Q: A proline in the middle of a helix marks this site on the four helix bundle protein from Robertkochia marina.

The target is: MMMTSRISYPQGNRRAQDLPVYKKAVEIFSMSRELVRLATADKNLLDMSLSRERLDRISSSLLSSSIGLAPSIAMVEGSPDPLMRIKSLRFLQQETGKLQRYCEQIDSRLGHSKTFVKRLQNEIVQFRKLQSHWVGRLRELN

The starting minibinder is: MTIEEYKKRLKELKEAYEKNKDKIDQEEYKKKFRELAEFLLKELASGKSPFSSKELKKRIQWLIYMIKSAKLTPELLEPFFFEMEQFFR

In silico complex, binder last:
């Protein structure tokens, strides 16, 4: 993807989804779905969030944080409101940090499948790098 | 609203979305999504478990904020549909 965010503005077909940071967010969501399915025996979000099992509750939080990444990027890219853009970016950065912590907590509780958790953690590290580059480009435009 | 009505309304809204992704009635979608999300907030708050998740509540509150404040596009709606479908599946 070229760094076209400098000259692009949403015009119907303008796509946040073409950004490397957005694509990585979608990948992290996909991996988080699978991790949570395995960790919780495929419970729904409400049951996970109210469960007596701490692993289930951490998993519900992990999944929720991962779902929020891509729409937050879309809000930053597409909103003409500077306040909305700033709030969405702050939310994205907070959720990314929480996602890292949730992965660590899940990793400490799984007896196996730790390779998958390590892969997810690595993808989050890469996401933070893409996020930093993307944010740097946004600051140059403003 | 009941859980069964929530599932029905969400399914109907998603079906309407899929029929016409290029024309999203902003006022209608914002109203319907907000009603669904507020139901989720109520259900989470009314849970009998001492372990209710503060983080999930914050996530739903942020979802409500995005619904209220943004132009709804497929890039926003598709993740919103997915998240809302996960609660009672």
């Amino acid at each position: 993807m070229m760094m076209t965010s400098r000259i692009s503005y949403p015009q119907g077909n303008r796509r946040a989804q073409d950004l490397p940071v957005y694509k990585k967010a979608v990948e992290i969501f996909s991996m988080s779905r699978e991790l949570v399915r395995l960790a919780t025996a495929d419970k729904n979000l409400l049951d996970m969030s109210l469960s007596r099992e701490r692993l289930d509750r951490i998993s519900s939080s992990l999944l929720s944080s991962s779902i929020g990444l891509a729409p937050s990027i879309a809000m930053v890219e597409g909103s003409p409101d500077p306040l909305m853009r700033i709030k969405s970016l702050r939310f994205l950065q907070q959720e990314t940090g929480k996602l890292q912590r949730y992965c660590e907590q899940i990793d400490s509780r799984l007896g196996h499948s730790k390779t998958f958790v390590k892969r997810l953690q690595n993808e989050i590290v890469q996401f933070r790098k893409l996020q930093s580059h993307w944010v740097g480009r946004l600051r140059e435009l403003n | 609203m009941t859980i069964e009505e929530y599932k029905k309304r969400l399914k109907e809204l998603k079906e309407a979305y899929e029929k016409n992704k290029d024309k999203i009635d902003q006022e209608e979608y914002k109203k319907k999504f907000r009603e669904l999300a507020e139901f989720l907030l109520k259900e989470l708050a009314s849970g009998k478990s001492p372990f209710s998740s503060k983080e999930l509540k914050k996530r739903i509150q942020w979802l409500i904020y995005m619904i209220k404040s943004a132009k709804l596009t497929p890039e926003l709606l598709e993740p919103f549909f997915f998240e809302m479908e996960q609660f009672f599946r």

How does the binder meet that proline?

A: Binder Leu76 and Pro79 both rest against it, at target Pro71. All structures and binding effects here are computed, and only experiments could confirm them. Each mutant is compared with the parent, the best design so far.

Q: Binder Leu56, in helix 3, grazes target Leu45, Ser49 and Ser64. What would you expect p.Leu56Ser to do to binding?

A: Probably weaken it greatly. No reliable bound arrangement emerges. Such light contacts hardly explain that, though a small polar serine may support the helix less well than a large hydrophobic residue.

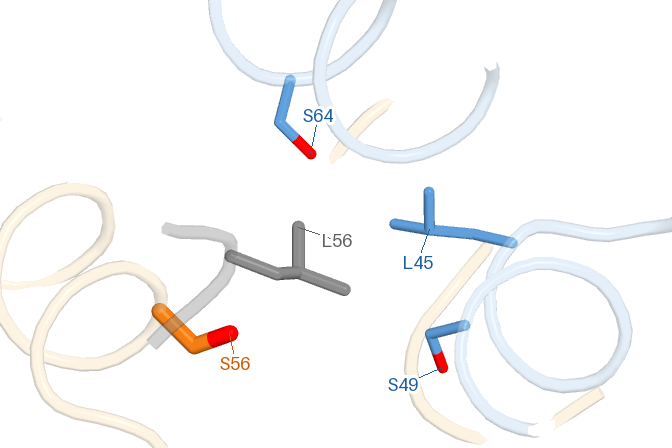
Binder p.Leu56Ser, old side chain gray and new orange, with target Leu45, Ser49 and Ser64 in blue. In every panel, a dashed line is a polar contact in that particular model; only those that persist from model to model count as bonds in the text.

Q: Binder Leu44, in helix 2, leans on target Leu50. How's binding affected by p.Leu44Ile?

A: It isn't, really, in the prediction. Isoleucine only brushes target Leu46, suggesting that the original contact matters little.

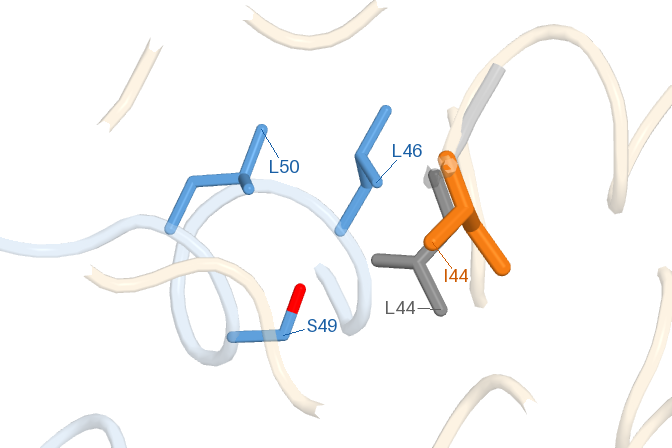
Binder p.Leu44Ile with target Leu46, Ser49 and Leu50.

Q: If p.Pro79Ile were made, where binder helix 4 meets target Pro71, would binding suffer?

A: No, predicted binding improves, and this becomes the parent. Isoleucine keeps target Pro71 and adds Phe29 and Ile67. The binder shifts, gaining a hydrogen bond from its Thr73 to target Tyr22 and losing the salt bridge from its Glu55 to target Lys98. The branched side chain probably fills this hydrophobic patch better.

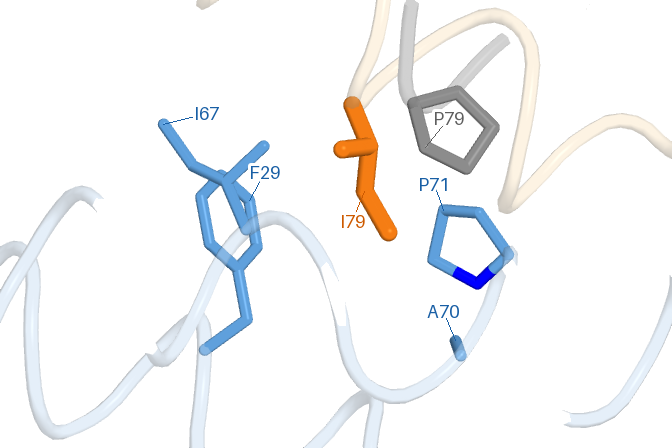
Binder p.Pro79Ile with target Phe29, Ile67, Ala70 and Pro71.

Q: Binder Ser69, in helix 3, touches target Met75. Would p.Ser69Trp hurt how the binder sticks?

A: No real effect is predicted. Tryptophan reaches target Pro80 and Met84 as well as Met75, but the extra coverage apparently brings no net benefit.

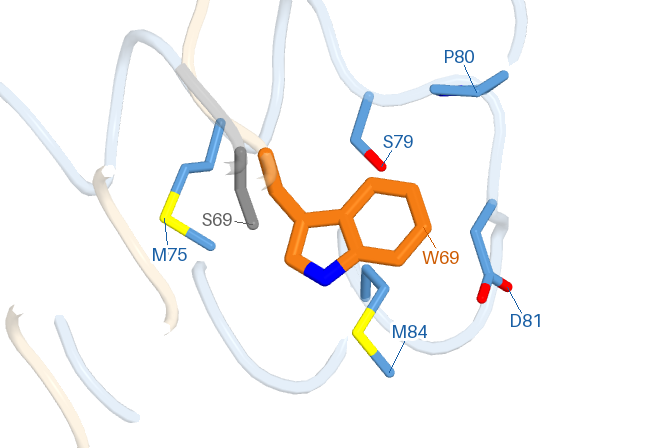
Binder p.Ser69Trp with target Met75, Pro80 and Met84.

Q: Binder Ile79 sits against target Phe29, Ile67 and Pro71. Is p.Ile79Met a stronger binder than the parent, or a weaker one?

A: A much weaker one, as modelled. Methionine keeps target Phe29 but trades Ile67 and Pro71 for Val26 and Ala70. Both side chains are hydrophobic, so shape seems to decide the fit.

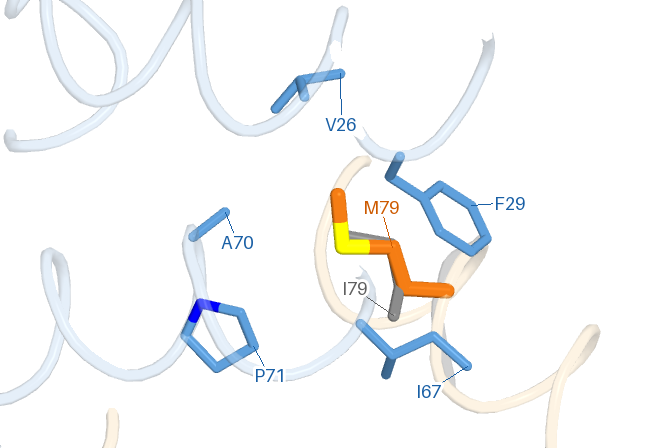
Binder p.Ile79Met with target Val26, Phe29, Ile67, Ala70 and Pro71.

Q: Binder Phe82, in helix 4, contacts target Phe29, Arg33, Leu63 and Ile67. Would dropping p.Phe82Ile from consideration mean missing a better binder?

A: No, computed binding declines steeply. Isoleucine retains only target Phe29, and the binder shifts. The broad aromatic ring probably spans a surface that isoleucine cannot.

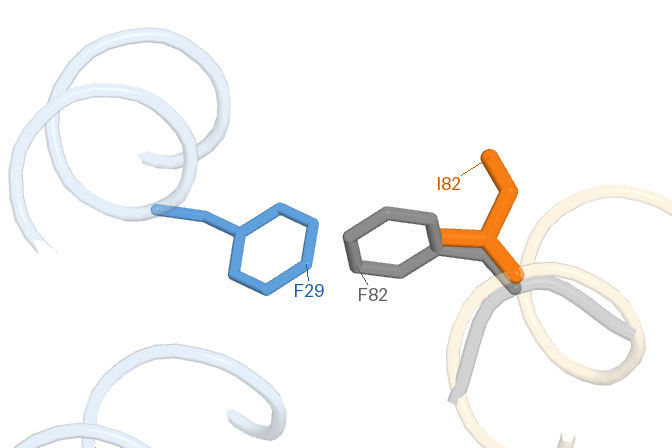
Binder p.Phe82Ile with target Phe29, the old binder overlaid on the new pose.

Q: Binder Arg59 touches target Ser64, binder Ser69 touches target Met75, and binder Ile79 fills its patch, while binder Glu78 has no lasting partner. What would you expect from p.Arg59Met+p.Ser69Ala+p.Glu78Asp+p.Ile79Glu?

A: Far weaker predicted binding, with no dependable placement on the target. A charge in the hydrophobic patch is a plausible cause, but the four replacements cannot be separated.

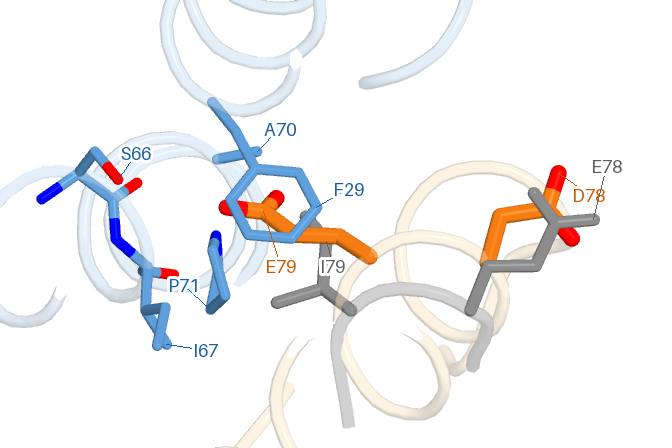
Binder p.Ile79Glu+p.Glu78Asp, overlaid on the parent's pose, with target Phe29, Ile67 and Pro71.

Q: Binder Glu75, in helix 4, lies against target Tyr22 and Val26. How's binding affected by p.Glu75Arg?

A: Very negatively, by prediction. Arginine only skims target Gln17 and Tyr22, the binder moves, and its Phe82 loses target Ile67. The longer, positive side chain may fit poorly enough to unseat the helix.

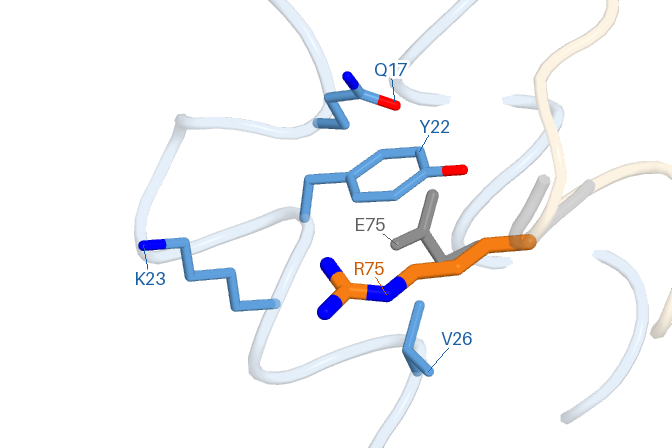
Binder p.Glu75Arg with target Gln17, Tyr22, Lys23 and Val26.

Q: Next door, binder Leu76 covers target Ala70 and Pro71. Would binding suffer with p.Leu76Asn?

A: No, it is expected to hold steady. Asparagine keeps target Pro71 and hydrogen-bonds to Tyr22, perhaps offsetting the lost hydrophobic contact. The parent keeps leucine.

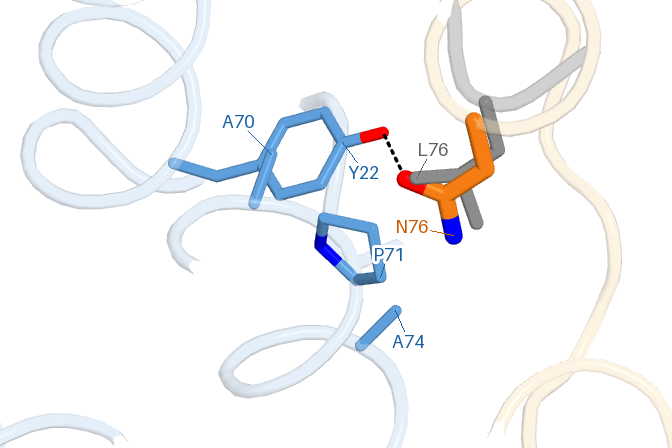
Binder p.Leu76Asn with target Tyr22, Ala70 and Pro71.

Q: Would p.Ser69Gly hurt, given the binder serine's contact with target Met75?

A: No, it's predicted to help, and this mutant becomes the parent. Glycine makes only glancing contact with target Met75, Ser79 and Met84, which doesn't explain the gain. Its backbone freedom might ease the turn out of helix 3.

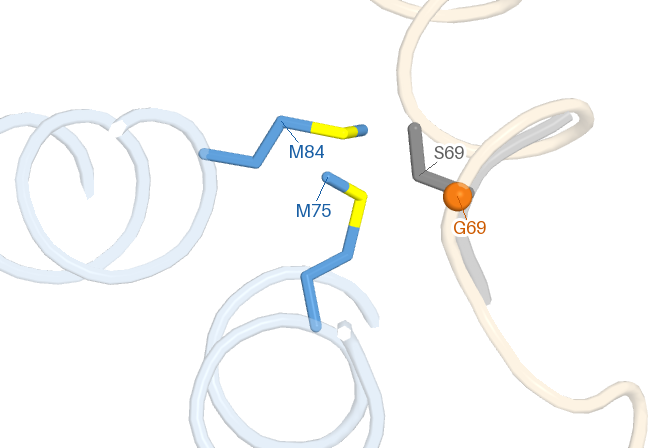
Binder p.Ser69Gly with target Met75 and Met84.

Q: Binder loop residue Ala70 touches target Met75. Binder Gln86 and Phe88 hydrogen-bond to target Leu45 and Asn44 respectively, and binder Arg89 pairs with target Asp47. Is p.Ala70Met+p.Gln86His+p.Phe88Asn+p.Arg89His stronger or weaker than the parent?

A: Much weaker, as computed. Binder Met70 adds target Pro71, and the histidines lie along target Asn44 to Leu46, but binder Asn88 finds no stable partner. Both hydrogen bonds and the salt bridge disappear, which may contribute, though no single replacement can be blamed.

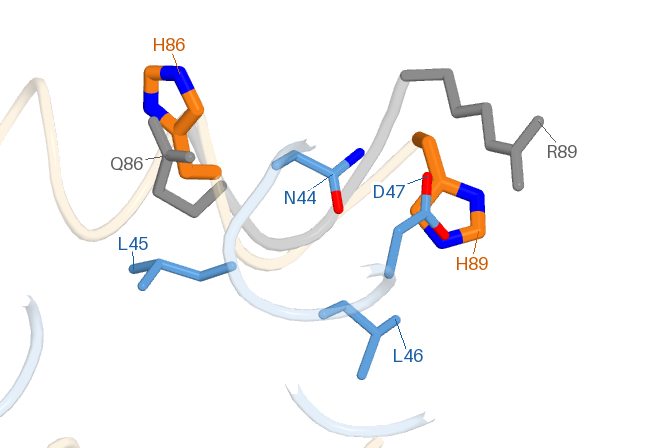
Binder p.Gln86His+p.Arg89His with target Asn44, Leu45, Leu46 and Asp47.

Q: Binder Trp62, in helix 3, rests on target Ser88 and Phe91. Binder Ala70, Glu75 and Glu83 meet target Met75, Tyr22 and Ile67 respectively. Would skipping p.Trp62Met+p.Ala70Asn+p.Glu75Phe+p.Glu83Ile mean missing a better binder?

A: No, predicted binding falls sharply. The binder repositions, its Met62 keeps only target Phe91, and the other new residues scarcely reach the target. Lost packing and lost hydrogen bonds to target Tyr22 may share responsibility.

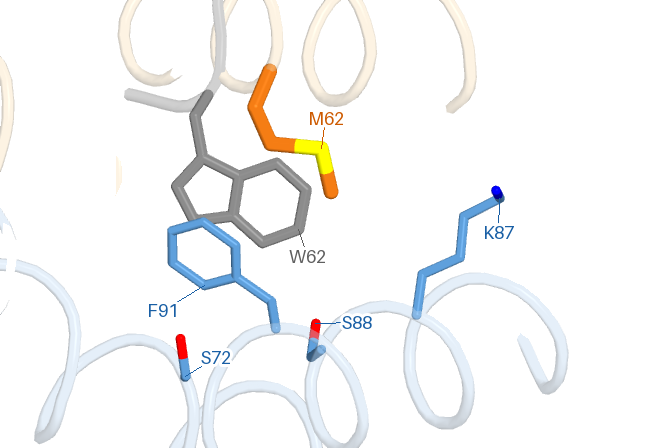
Binder p.Trp62Met with target Ser72, Lys87, Ser88 and Phe91.

Q: Binder Leu56 now grazes target Leu46 and Ser49. What would you expect p.Leu56Phe to do, if anything?

A: Probably nothing. Phenylalanine settles against target Ser49. Set beside the serine result, this suggests that the position needs hydrophobic bulk more than an exact shape.

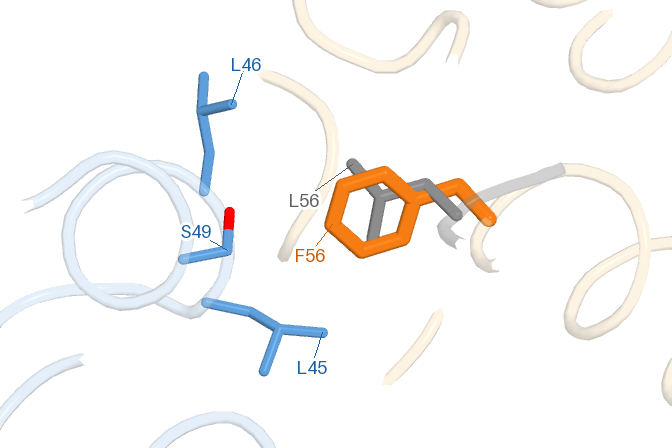
Binder p.Leu56Phe with target Leu45, Leu46 and Ser49.

Q: Binder Glu75 now hydrogen-bonds to target Tyr22 while touching Val26. How's binding affected by p.Glu75Thr?

A: Hardly at all, as modelled. Threonine loses the hydrogen bond but stays against both target residues, unlike arginine. Close packing seems to count for more here than negative charge.

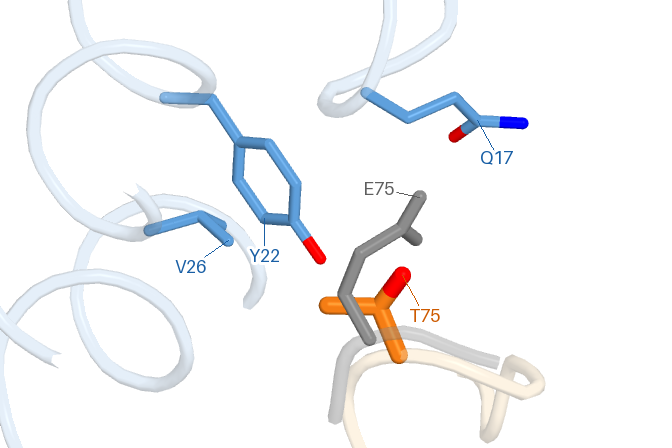
Binder p.Glu75Thr with target Gln17, Tyr22 and Val26.

Q: Binder Gln86, ending helix 4, touches target Leu45 and hydrogen-bonds to its backbone. If p.Gln86Leu were made, would binding suffer?

A: No, predicted binding stays level. Leucine contacts target Asn44, Leu45 and Met48, and its backbone bonds to that of Leu45, which may make the glutamine side chain dispensable.

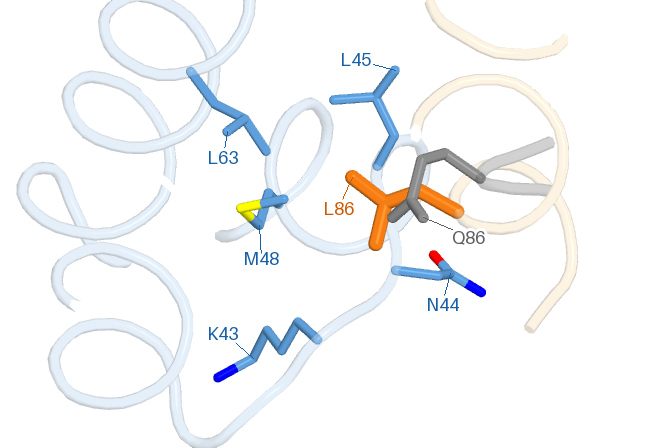
Binder p.Gln86Leu with target Asn44, Leu45 and Met48.

Q: Binder Phe33 and Ser53 have no regular target partners, binder Tyr65 covers target Met75 and Met84, and binder Glu83 meets target Ile67. Would p.Phe33Leu+p.Ser53Val+p.Tyr65Glu+p.Glu83His hurt?

A: No, it's expected to help, and all four pass into the parent. Binder Val53 gains target Leu50, and binder His83 keeps target Ile67. Binder Glu65 only brushes the methionines, while binder Leu33 stays off the interface. The valine's hydrophobic contact could contribute, but no mutant isolates it.

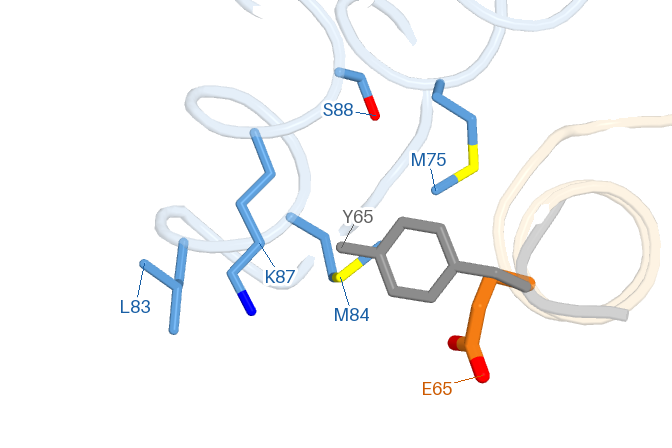
Binder p.Tyr65Glu with target Met75, Met84 and Lys87.

Q: Binder Arg59 now bonds to the backbone of target Ser64 and pairs with Glu95, close to the target's positive Lys98. Binder Met66 covers target Pro71 and Met75, and binder Ile79 and His83 share target Ile67. Is p.Arg59Met+p.Met66Leu+p.Ile79Glu+p.His83Phe stronger or weaker?

A: Far weaker in the prediction, with no convincing complex. It shares p.Arg59Met+p.Ile79Glu with an earlier mutant that fares similarly, so lost polar bonds or a buried charge are suspects, neither proven.

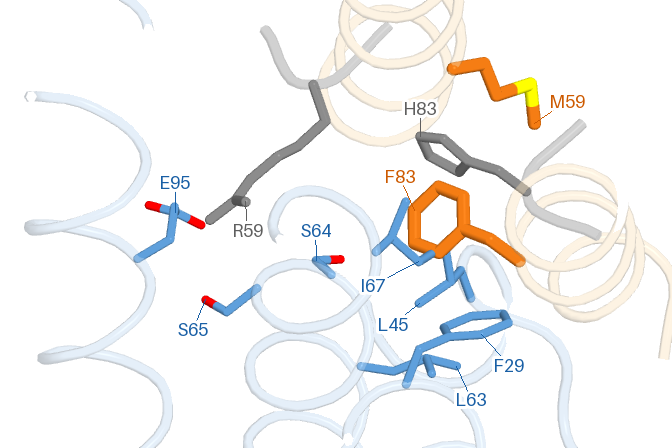
Binder p.Arg59Met+p.His83Phe, overlaid on the parent's pose, with target Ser64, Ile67 and Glu95.

Q: Which design comes out best overall?

A: The one carrying p.Phe33Leu+p.Ser53Val+p.Tyr65Glu+p.Ser69Gly+p.Pro79Ile+p.Glu83His. Its interface is modelled with confidence, and it is predicted to bind far better than the starting design.

Its sequence is: MTIEEYKKRLKELKEAYEKNKDKIDQEEYKKKLRELAEFLLKELASGKSPFSVKELKKRIQWLIEMIKGAKLTPELLEIFFFHMEQFFR

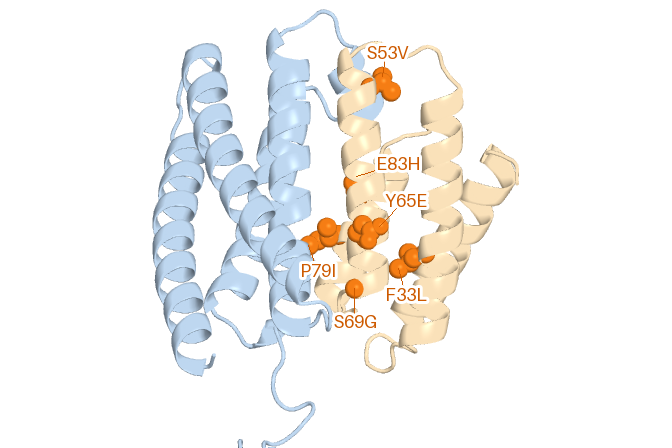
The final complex, target pale blue and binder pale orange, with side chains that differ from the start as orange spheres.

Q: So what does this target want from a binder?

A: The predictions favor a closely fitted hydrophobic centre on target Phe29, Ile67 and Pro71, with branched isoleucine at binder position 79 and aromatic phenylalanine at 82. They also favor hydrophobic bulk at binder 56, glycine at 69, and glutamate or threonine at 75 to lie against target Tyr22 and Val26.

Binder Arg59, Trp62 and Met66 extend the interface to target Glu95, Phe91 and Met75 respectively, though their individual worth is untested. Binder positions 76 and 86 tolerate both polar and hydrophobic residues among those tried.

The predictions argue against serine at binder 56, arginine at 75, methionine at 79 and isoleucine at 82, and, less certainly, against a charge at 79.